Student: What surface does this minibinder cover on its target, an HTH hxlR-type domain-containing protein?

Tutor: A patch of helices, strands and loops, where leucines, prolines and a methionine lie among charged side chains. All the structures and binding effects here are computed rather than measured.

Student: The target sequence is: MQVEAENHPPHAREHPNHHMAIMKERTQSTCPLCYSLDVFGDKWTLLIIRDVLLGEKRNYRDFAKSSEGIATNILADRLKHLVEQGMLIREDDPGSGTQTLYLPTEKALALMPVIDAMTKWGLEHGPDRLKPPAGWSLE

The 63-residue starting binder is: MPARRLRLWRRIWRLRRRFREQGMSFVDFYAEVAGAFRAGSELDRLERFLDGAERFLDELAAQ

In silico complex, binder last:
């Protein structure tokens, strides 16, 4: 049986029960890794954090120039997600007045060891064309 | 105070580059920054950390 997480459009019908069934599946997992994957388990979330911390990227236009080529709708959604999860704080740019800035929080900073470990794994097991980011770990 | 947070982040990014020149990994640098956020008044503690980090690097450059 496929459980629909999404709500129906407004209607007289009373059918939120499948949403509750999906919440029931979620509440059966006590694994912290599962929670972490819910927060940053997609490709773009960690790449945005990398770009903020290492690339000094801070506004939508900066993130849109990613060499990995993130689609605009995905970027907007991921930035919203990171703000909702307390990883980024939205602030107005005092020099622009029209641009929104995204600044990292302590929660985002705590991802540096995770990003480092994933990068090291990729360098060891990935194709030879991969290079560490400039200035990353000089062991 | 949005302007304060942005000014502090500009200092963080500049210090990251300076500490990298001294051989400090980005992981270690950002672990220190994260430690500075933990105690309540996050921006005040962060600012004290940045003041000390700048003083340390300035002293090294004078050797």
């Amino acid at each position: 049986m496929q459980v629909e997480a999404e709500n129906h459009p407004p209607h007289a019908r009373e059918h939120p029960n499948h949403h509750m069934a999906i919440m029931k599946e979620r509440t059966q997992s006590t694994c912290p890794l599962c929670y972490s994957l819910d927060v940053f388990g997609d490709k773009w979330t960690l790449l945005i954090i990398r770009d903020v911390l290492l690339g000094e990227k801070r506004n939508y236009r900066d993130f849109a120039k990613s060499s990995e080529g993130i689609a605009t709708n995905i970027l907007a959604d991921r930035l919203k997600h990171l703000v909702e999860q307390g990883m980024l704080i939205r602030e107005d740019d005092p020099g622009s007045g029209t641009q929104t800035l995204y600044l990292p929080t302590e929660k985002a900073l705590a991802l540096m060891p995770v990003i480092d470990a994933m990068t090291k794994w990729g360098l060891e097991h990935g194709p030879d064309r991969l290079k560490p980011p400039a200035g990353w770990s000089l062991e | 105070m949005p302007a304060r947070r942005l000014r502090l982040w500009r200092r963080i990014w500049r210090l990251r580059r300076r500490f990298r020149e001294q051989g400090m990994s980005f992981v270690d640098f950002y672990a220190e920054v994260a430690g500075a956020f933990r105690a309540g008044s996050e921006l005040d503690r962060l600012e004290r950390f940045l003041d000390g980090a700048e003083r340390f690097l300035d002293e090294l450059a004078a050797q």

What does the binder mutation F37→D do?

Tutor: It is expected to help greatly, and this variant becomes the baseline. The starting design cannot be placed on the target with confidence, whereas the variant can. Yet D37 sits in a loop and makes no consistent contact with the target, so contacts don't explain the gain. Aspartate may suit that loop better than a large hydrophobic ring does.

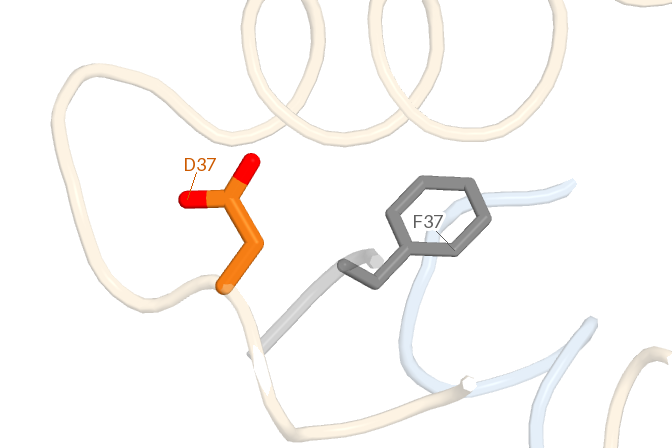
F37→D, with the old binder laid onto the new pose and no target residue near enough to draw; close-ups show old side chains in gray, new ones in orange and target residues in blue. In every panel, a dashed line is a polar contact in that particular model; the description keeps to bonds found in a majority of the models.

Student: What about W13→V, in the binder's first helix?

Tutor: Predicted binding is about the same, so the baseline stays. Valine lies against target E56, as tryptophan does. Elsewhere, binder L6 meets target P94, binder Y30 meets target M112, and binder R16 forms a salt bridge with E56, while binder V27 leaves target P113. The large ring appears dispensable.

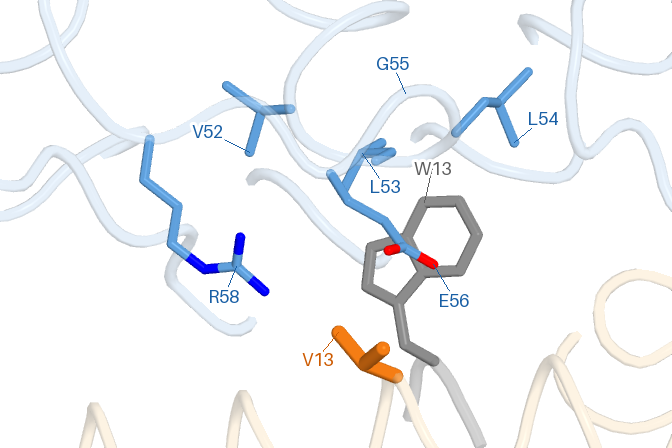
W13→V beside target V52, L53, E56 and R58.

Student: And R20→M, farther along that helix?

Tutor: It is computed to be neutral and is not kept. Arginine only grazes target G135, while methionine rests on target L138, and binder W13 gains hydrogen bonds to the backbone of target V52 and L53. Methionine against leucine is a reasonable hydrophobic pairing, but added contacts need not improve a design.

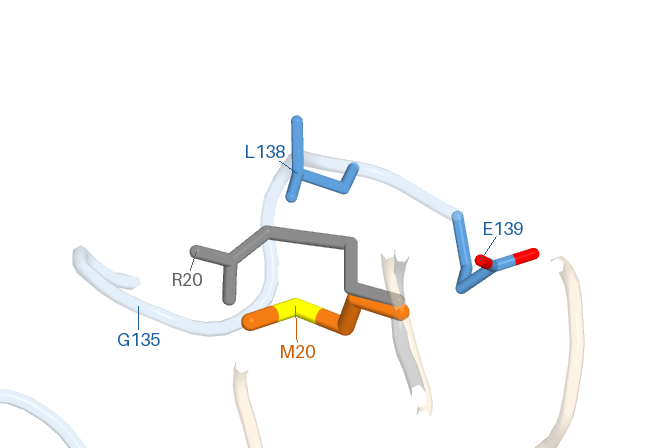
R20→M with target G135, L138 and E139.

Student: How does E42→D fare in the third helix?

Tutor: This variant is a far poorer predicted binder, so E42 stays. Glutamate lies against target T105 and E106 and hydrogen-bonds to the E106 backbone, whereas aspartate hardly reaches either residue. The charge is the same but the side chain is one carbon shorter, which suggests that reach matters here.

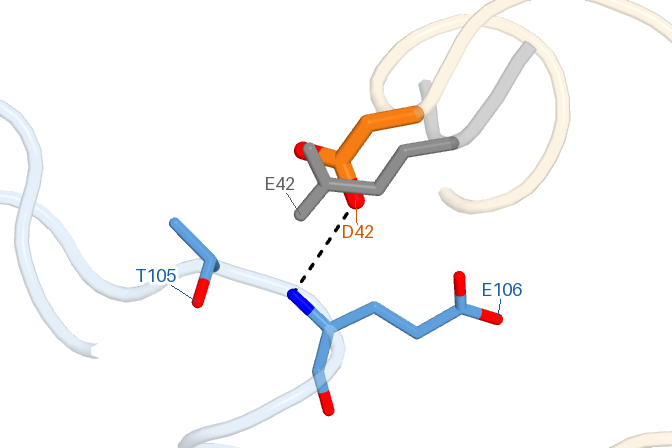
E42→D next to target T105 and E106.

Student: What happens with R16→K, in the first helix?

Tutor: Little change is expected, and the baseline keeps arginine. R16 rests against target L54, while lysine hydrogen-bonds to the backbone of target L53. Binder W13 also gains contact with L53, and binder Y30 with target M112. Either long, positive side chain seems able to serve this stretch of the target.

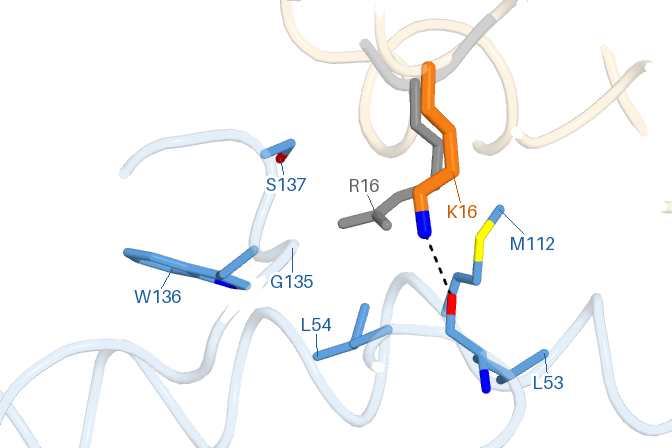
R16→K among target L53, L54, M112, G135 and W136.

Student: And A3→S, in the loop at the binder's N-terminus?

Tutor: That is computed to be favorable, and it joins the baseline. Alanine only brushes target E91, but serine has a hydroxyl that hydrogen-bonds to it. Binder L6 also settles against target P94, and binder I12 against target L109. The new bond plausibly helps seat the start of the first helix.

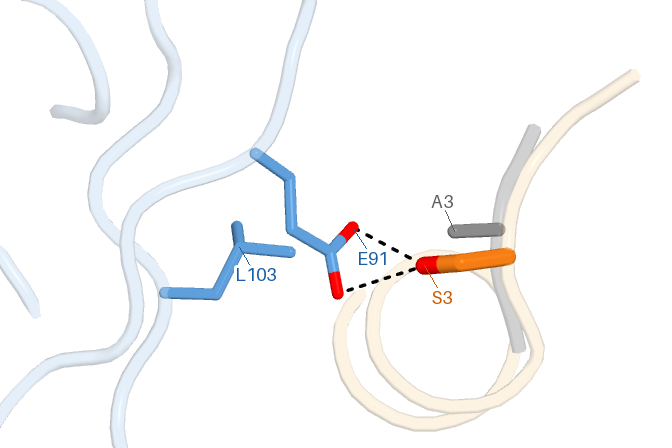
A3→S with target E91 and L103.

Student: What does R16→V do on that baseline?

Tutor: It is expected to hurt and is dropped. In this baseline, R16 leans on target L54 and hydrogen-bonds to the backbone of target L53, L54 and G135. Valine makes no lasting contact. Binder I12 also loses target L109, and binder Y30 loses its hydrogen bond to the backbone of target A110. Since lysine is tolerated, the position probably needs length and a group that can donate hydrogen bonds.

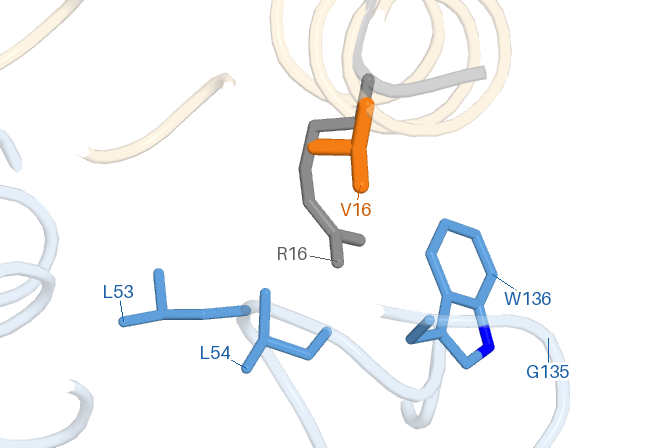
R16→V near target L53, L54, G135 and W136.

Student: How about R5→F, early in the first helix?

Tutor: The mutation is computed to be strongly unfavorable, so R5 remains. Arginine lies across target I89 and L103 and hydrogen-bonds to the backbone of target P104. With phenylalanine, the binder has no reliable placement at all. A ring offers hydrophobic surface but cannot make that hydrogen bond, which may be the trouble.

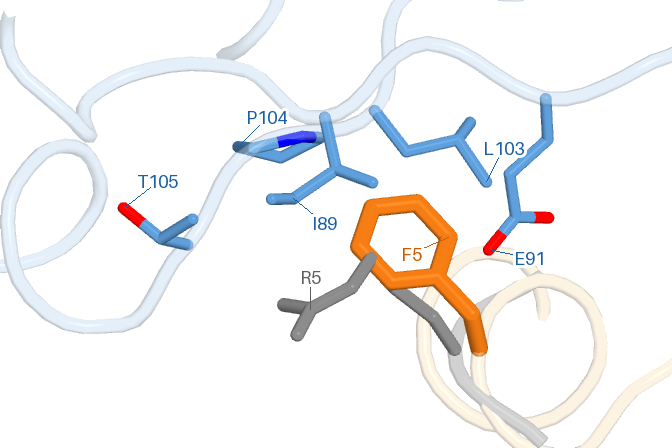
R5→F, with the variant laid onto the earlier design's pose, beside target I89, L103 and P104.

Student: And R5→M?

Tutor: It gives a much poorer predicted binder and is set aside. Methionine touches target I89, R90, E91, L101 and L103, but the bond to P104 is gone and the binder shifts. Binder L8, I12 and W13 now meet target L103, P104 and L53, respectively, while binder L6 loses P94 and L103 and binder W9 loses P104. Packing alone apparently cannot replace arginine's polar tip.

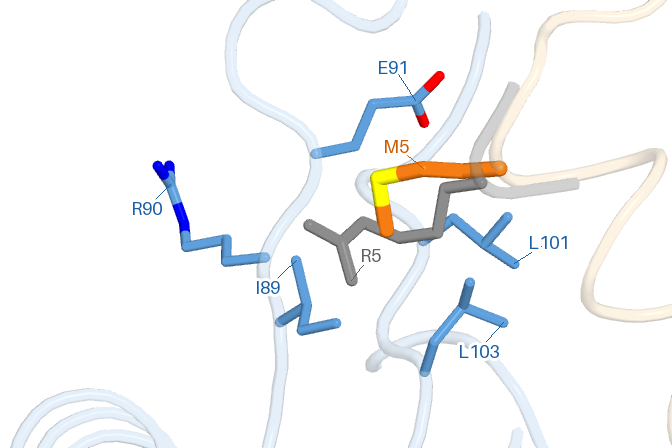
R5→M, with the old binder laid onto the new pose, among target I89, R90, E91, L101 and L103.

Student: What about R5→Y?

Tutor: Tyrosine is expected to hurt badly, and the baseline is unchanged. Arginine's contacts with target I89, L103 and P104 give way to a complex too uncertain to interpret. Tyrosine can donate a hydrogen bond, so that ability alone seems insufficient. Taken together, the replacements suggest a need for arginine's combination of flexible reach, hydrogen bonding and perhaps charge.

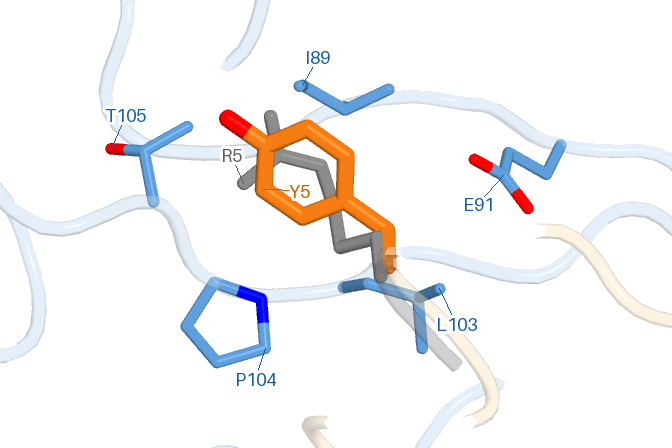
R5→Y with target I89, E91, L103, P104 and T105.

Student: What does W13→V do now that the binder carries S3?

Tutor: Again it makes no real difference to predicted binding, and it is not adopted. Both side chains rest against target E56, and no contacts change elsewhere. The tolerance therefore holds on both baselines.

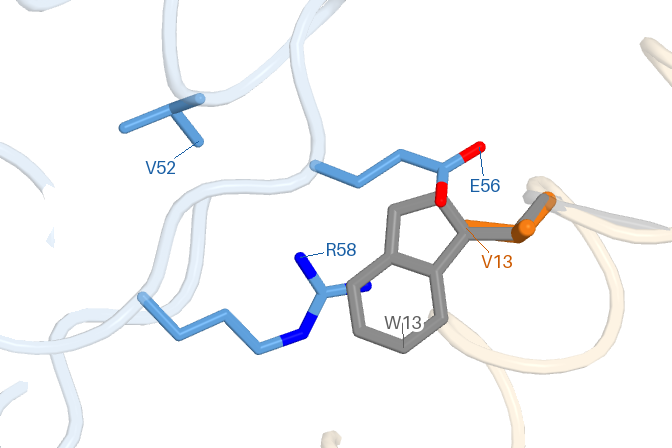
W13→V alongside target V52, E56 and R58.

Student: And W13→L?

Tutor: This variant is predicted to bind about as well as the baseline, which keeps W13. Leucine preserves the contact with target E56, and binder W9 picks up target L109. Hydrophobic side chains of quite different sizes seem adequate against this target loop.

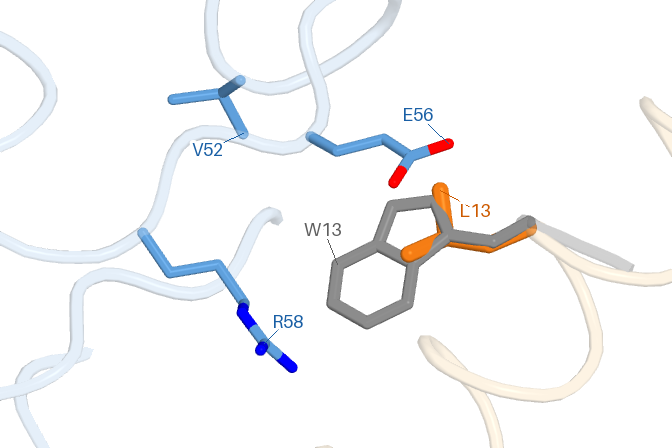
W13→L alongside target V52, E56 and R58.

Student: How does W9→V + R10→E fare, both in the first helix?

Tutor: The pair makes a better predicted binder, and both mutations are carried forward. W9 spreads over target V52, L53, L103 and P104, while valine retains only P104. R10 has no stable partner, but glutamate forms a salt bridge with target R58. Binder W13 also gains a hydrogen bond to the backbone of target V52. Matching a positive target residue with a negative one is a plausible benefit, but neither mutation appears alone, so the credit can't be assigned.

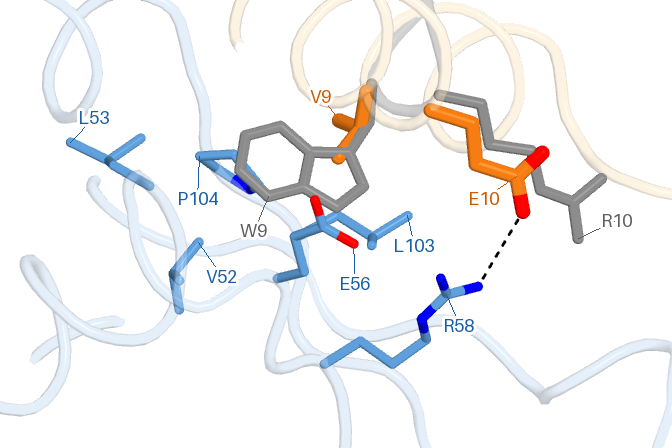
W9→V + R10→E with target V52, L53, R58, L103 and P104.

Student: What about P2→R, in the N-terminal loop?

Tutor: The computed effect is negligible, so proline stays. Either residue merely skims target P94. Arginine finds no partner for its charge, and the position seems peripheral to the interface.

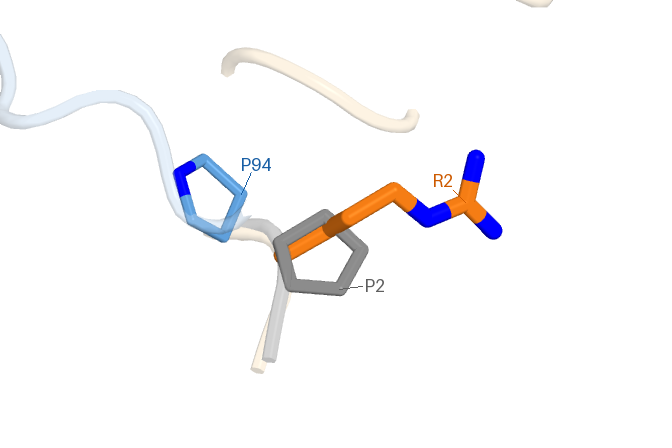
P2→R near target P94.

Student: And I12→F, in the middle of the first helix?

Tutor: That is expected to help, and F12 enters the baseline. Isoleucine contacts target L109, while phenylalanine reaches both L109 and M112, probably covering this hydrophobic face of a target helix more fully. Binder V27 takes over from binder A31 against target P113. Binder E42 also comes close to the like charge of target E106, a possible cost that does not cancel the gain.

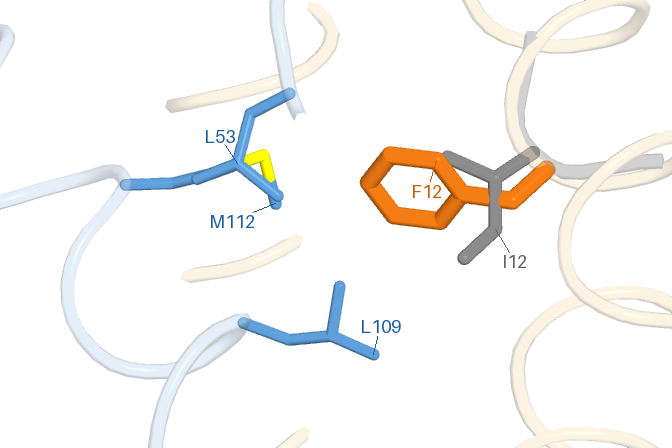
I12→F with target L53, L109 and M112.

Student: What comes of F12→W + R45→M, in the first and third helices?

Tutor: Together they are computed to be highly unfavorable, and neither is kept. Tryptophan still covers target L109 and M112 and adds a hydrogen bond to the backbone of target L53. Methionine, however, gives up R45's salt bridge with target E106 and scarcely contacts that residue. Among other changes, binder R16 gains a salt bridge with target E56, while binder Y30 loses its bond to the backbone of target A110. Losing the bridge to E106 is a likely cost, but tryptophan's bulk could also contribute, and this variant cannot separate the two.

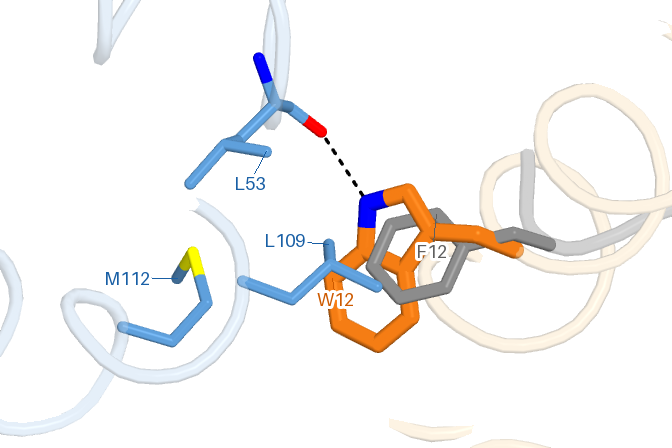
F12→W with target L53, L109 and M112.

Student: And F12→I + E42→D?

Tutor: This is a poorer predicted binder, so the baseline stands. Isoleucine holds target L109 but loses M112, and binder A31 replaces binder V27 against target P113. Aspartate keeps the hydrogen bond to the backbone of target E106 this time, and avoids the close like charge, but no longer packs against T105 and E106. Earlier single mutations favor F12 and E42, so both changes may contribute, in unknown shares.

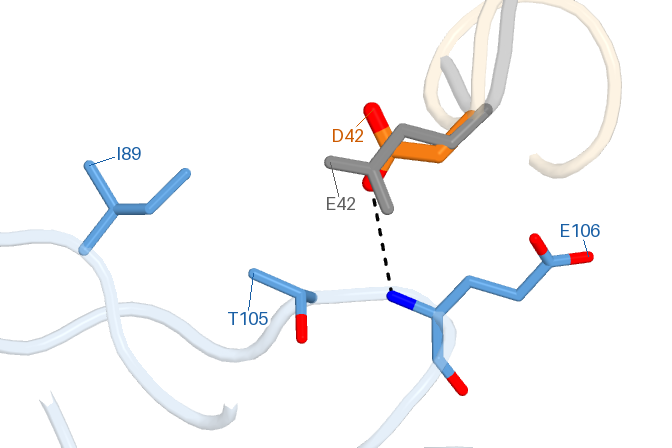
E42→D near target I89, T105 and E106.

Student: Which design comes out best overall?

Tutor: The one carrying A3→S + W9→V + R10→E + I12→F + F37→D. It is a far better predicted binder than the start, with a confidently modelled interface. Its sequence is: MPSRRLRLVERFWRLRRRFREQGMSFVDFYAEVAGADRAGSELDRLERFLDGAERFLDELAAQ

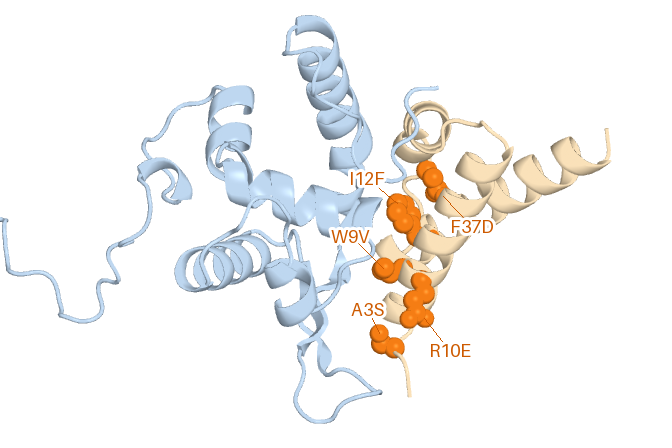
The whole final complex, with the target in pale blue, the binder in pale orange and the side chains that differ from the start as orange spheres.

Student: So what does this target want from a binder?

Tutor: The predictions favor a hydrophobic center with well-placed polar side chains around it. On the binder's first helix, they favor phenylalanine at 12 against target L109 and M112, arginine at 5 reaching across I89 and L103 to the P104 backbone, and arginine or lysine at 16 near the backbone of L53 and L54. Elsewhere they favor serine at 3 for target E91, glutamate at 42 against target T105 and E106, and aspartate over phenylalanine at 37, away from the interface.

Binder V9, binder E10 opposite target R58 and binder R45 opposite target E106 are supported only by paired mutations. Binder F26, V27, Y30 and L46 complete the modelled cover over target L109 to P113, though no variant tests them. Positions 2, 13 and 20 tolerate the replacements tried.

The predictions argue against aromatic residues or methionine at 5, valine at 16, the shorter acid at 42, and tryptophan at 12 combined with methionine at 45. Where a binder side chain reaches the target's backbone, as at 5, 16 and 42, they favor preserving both its length and its polar end.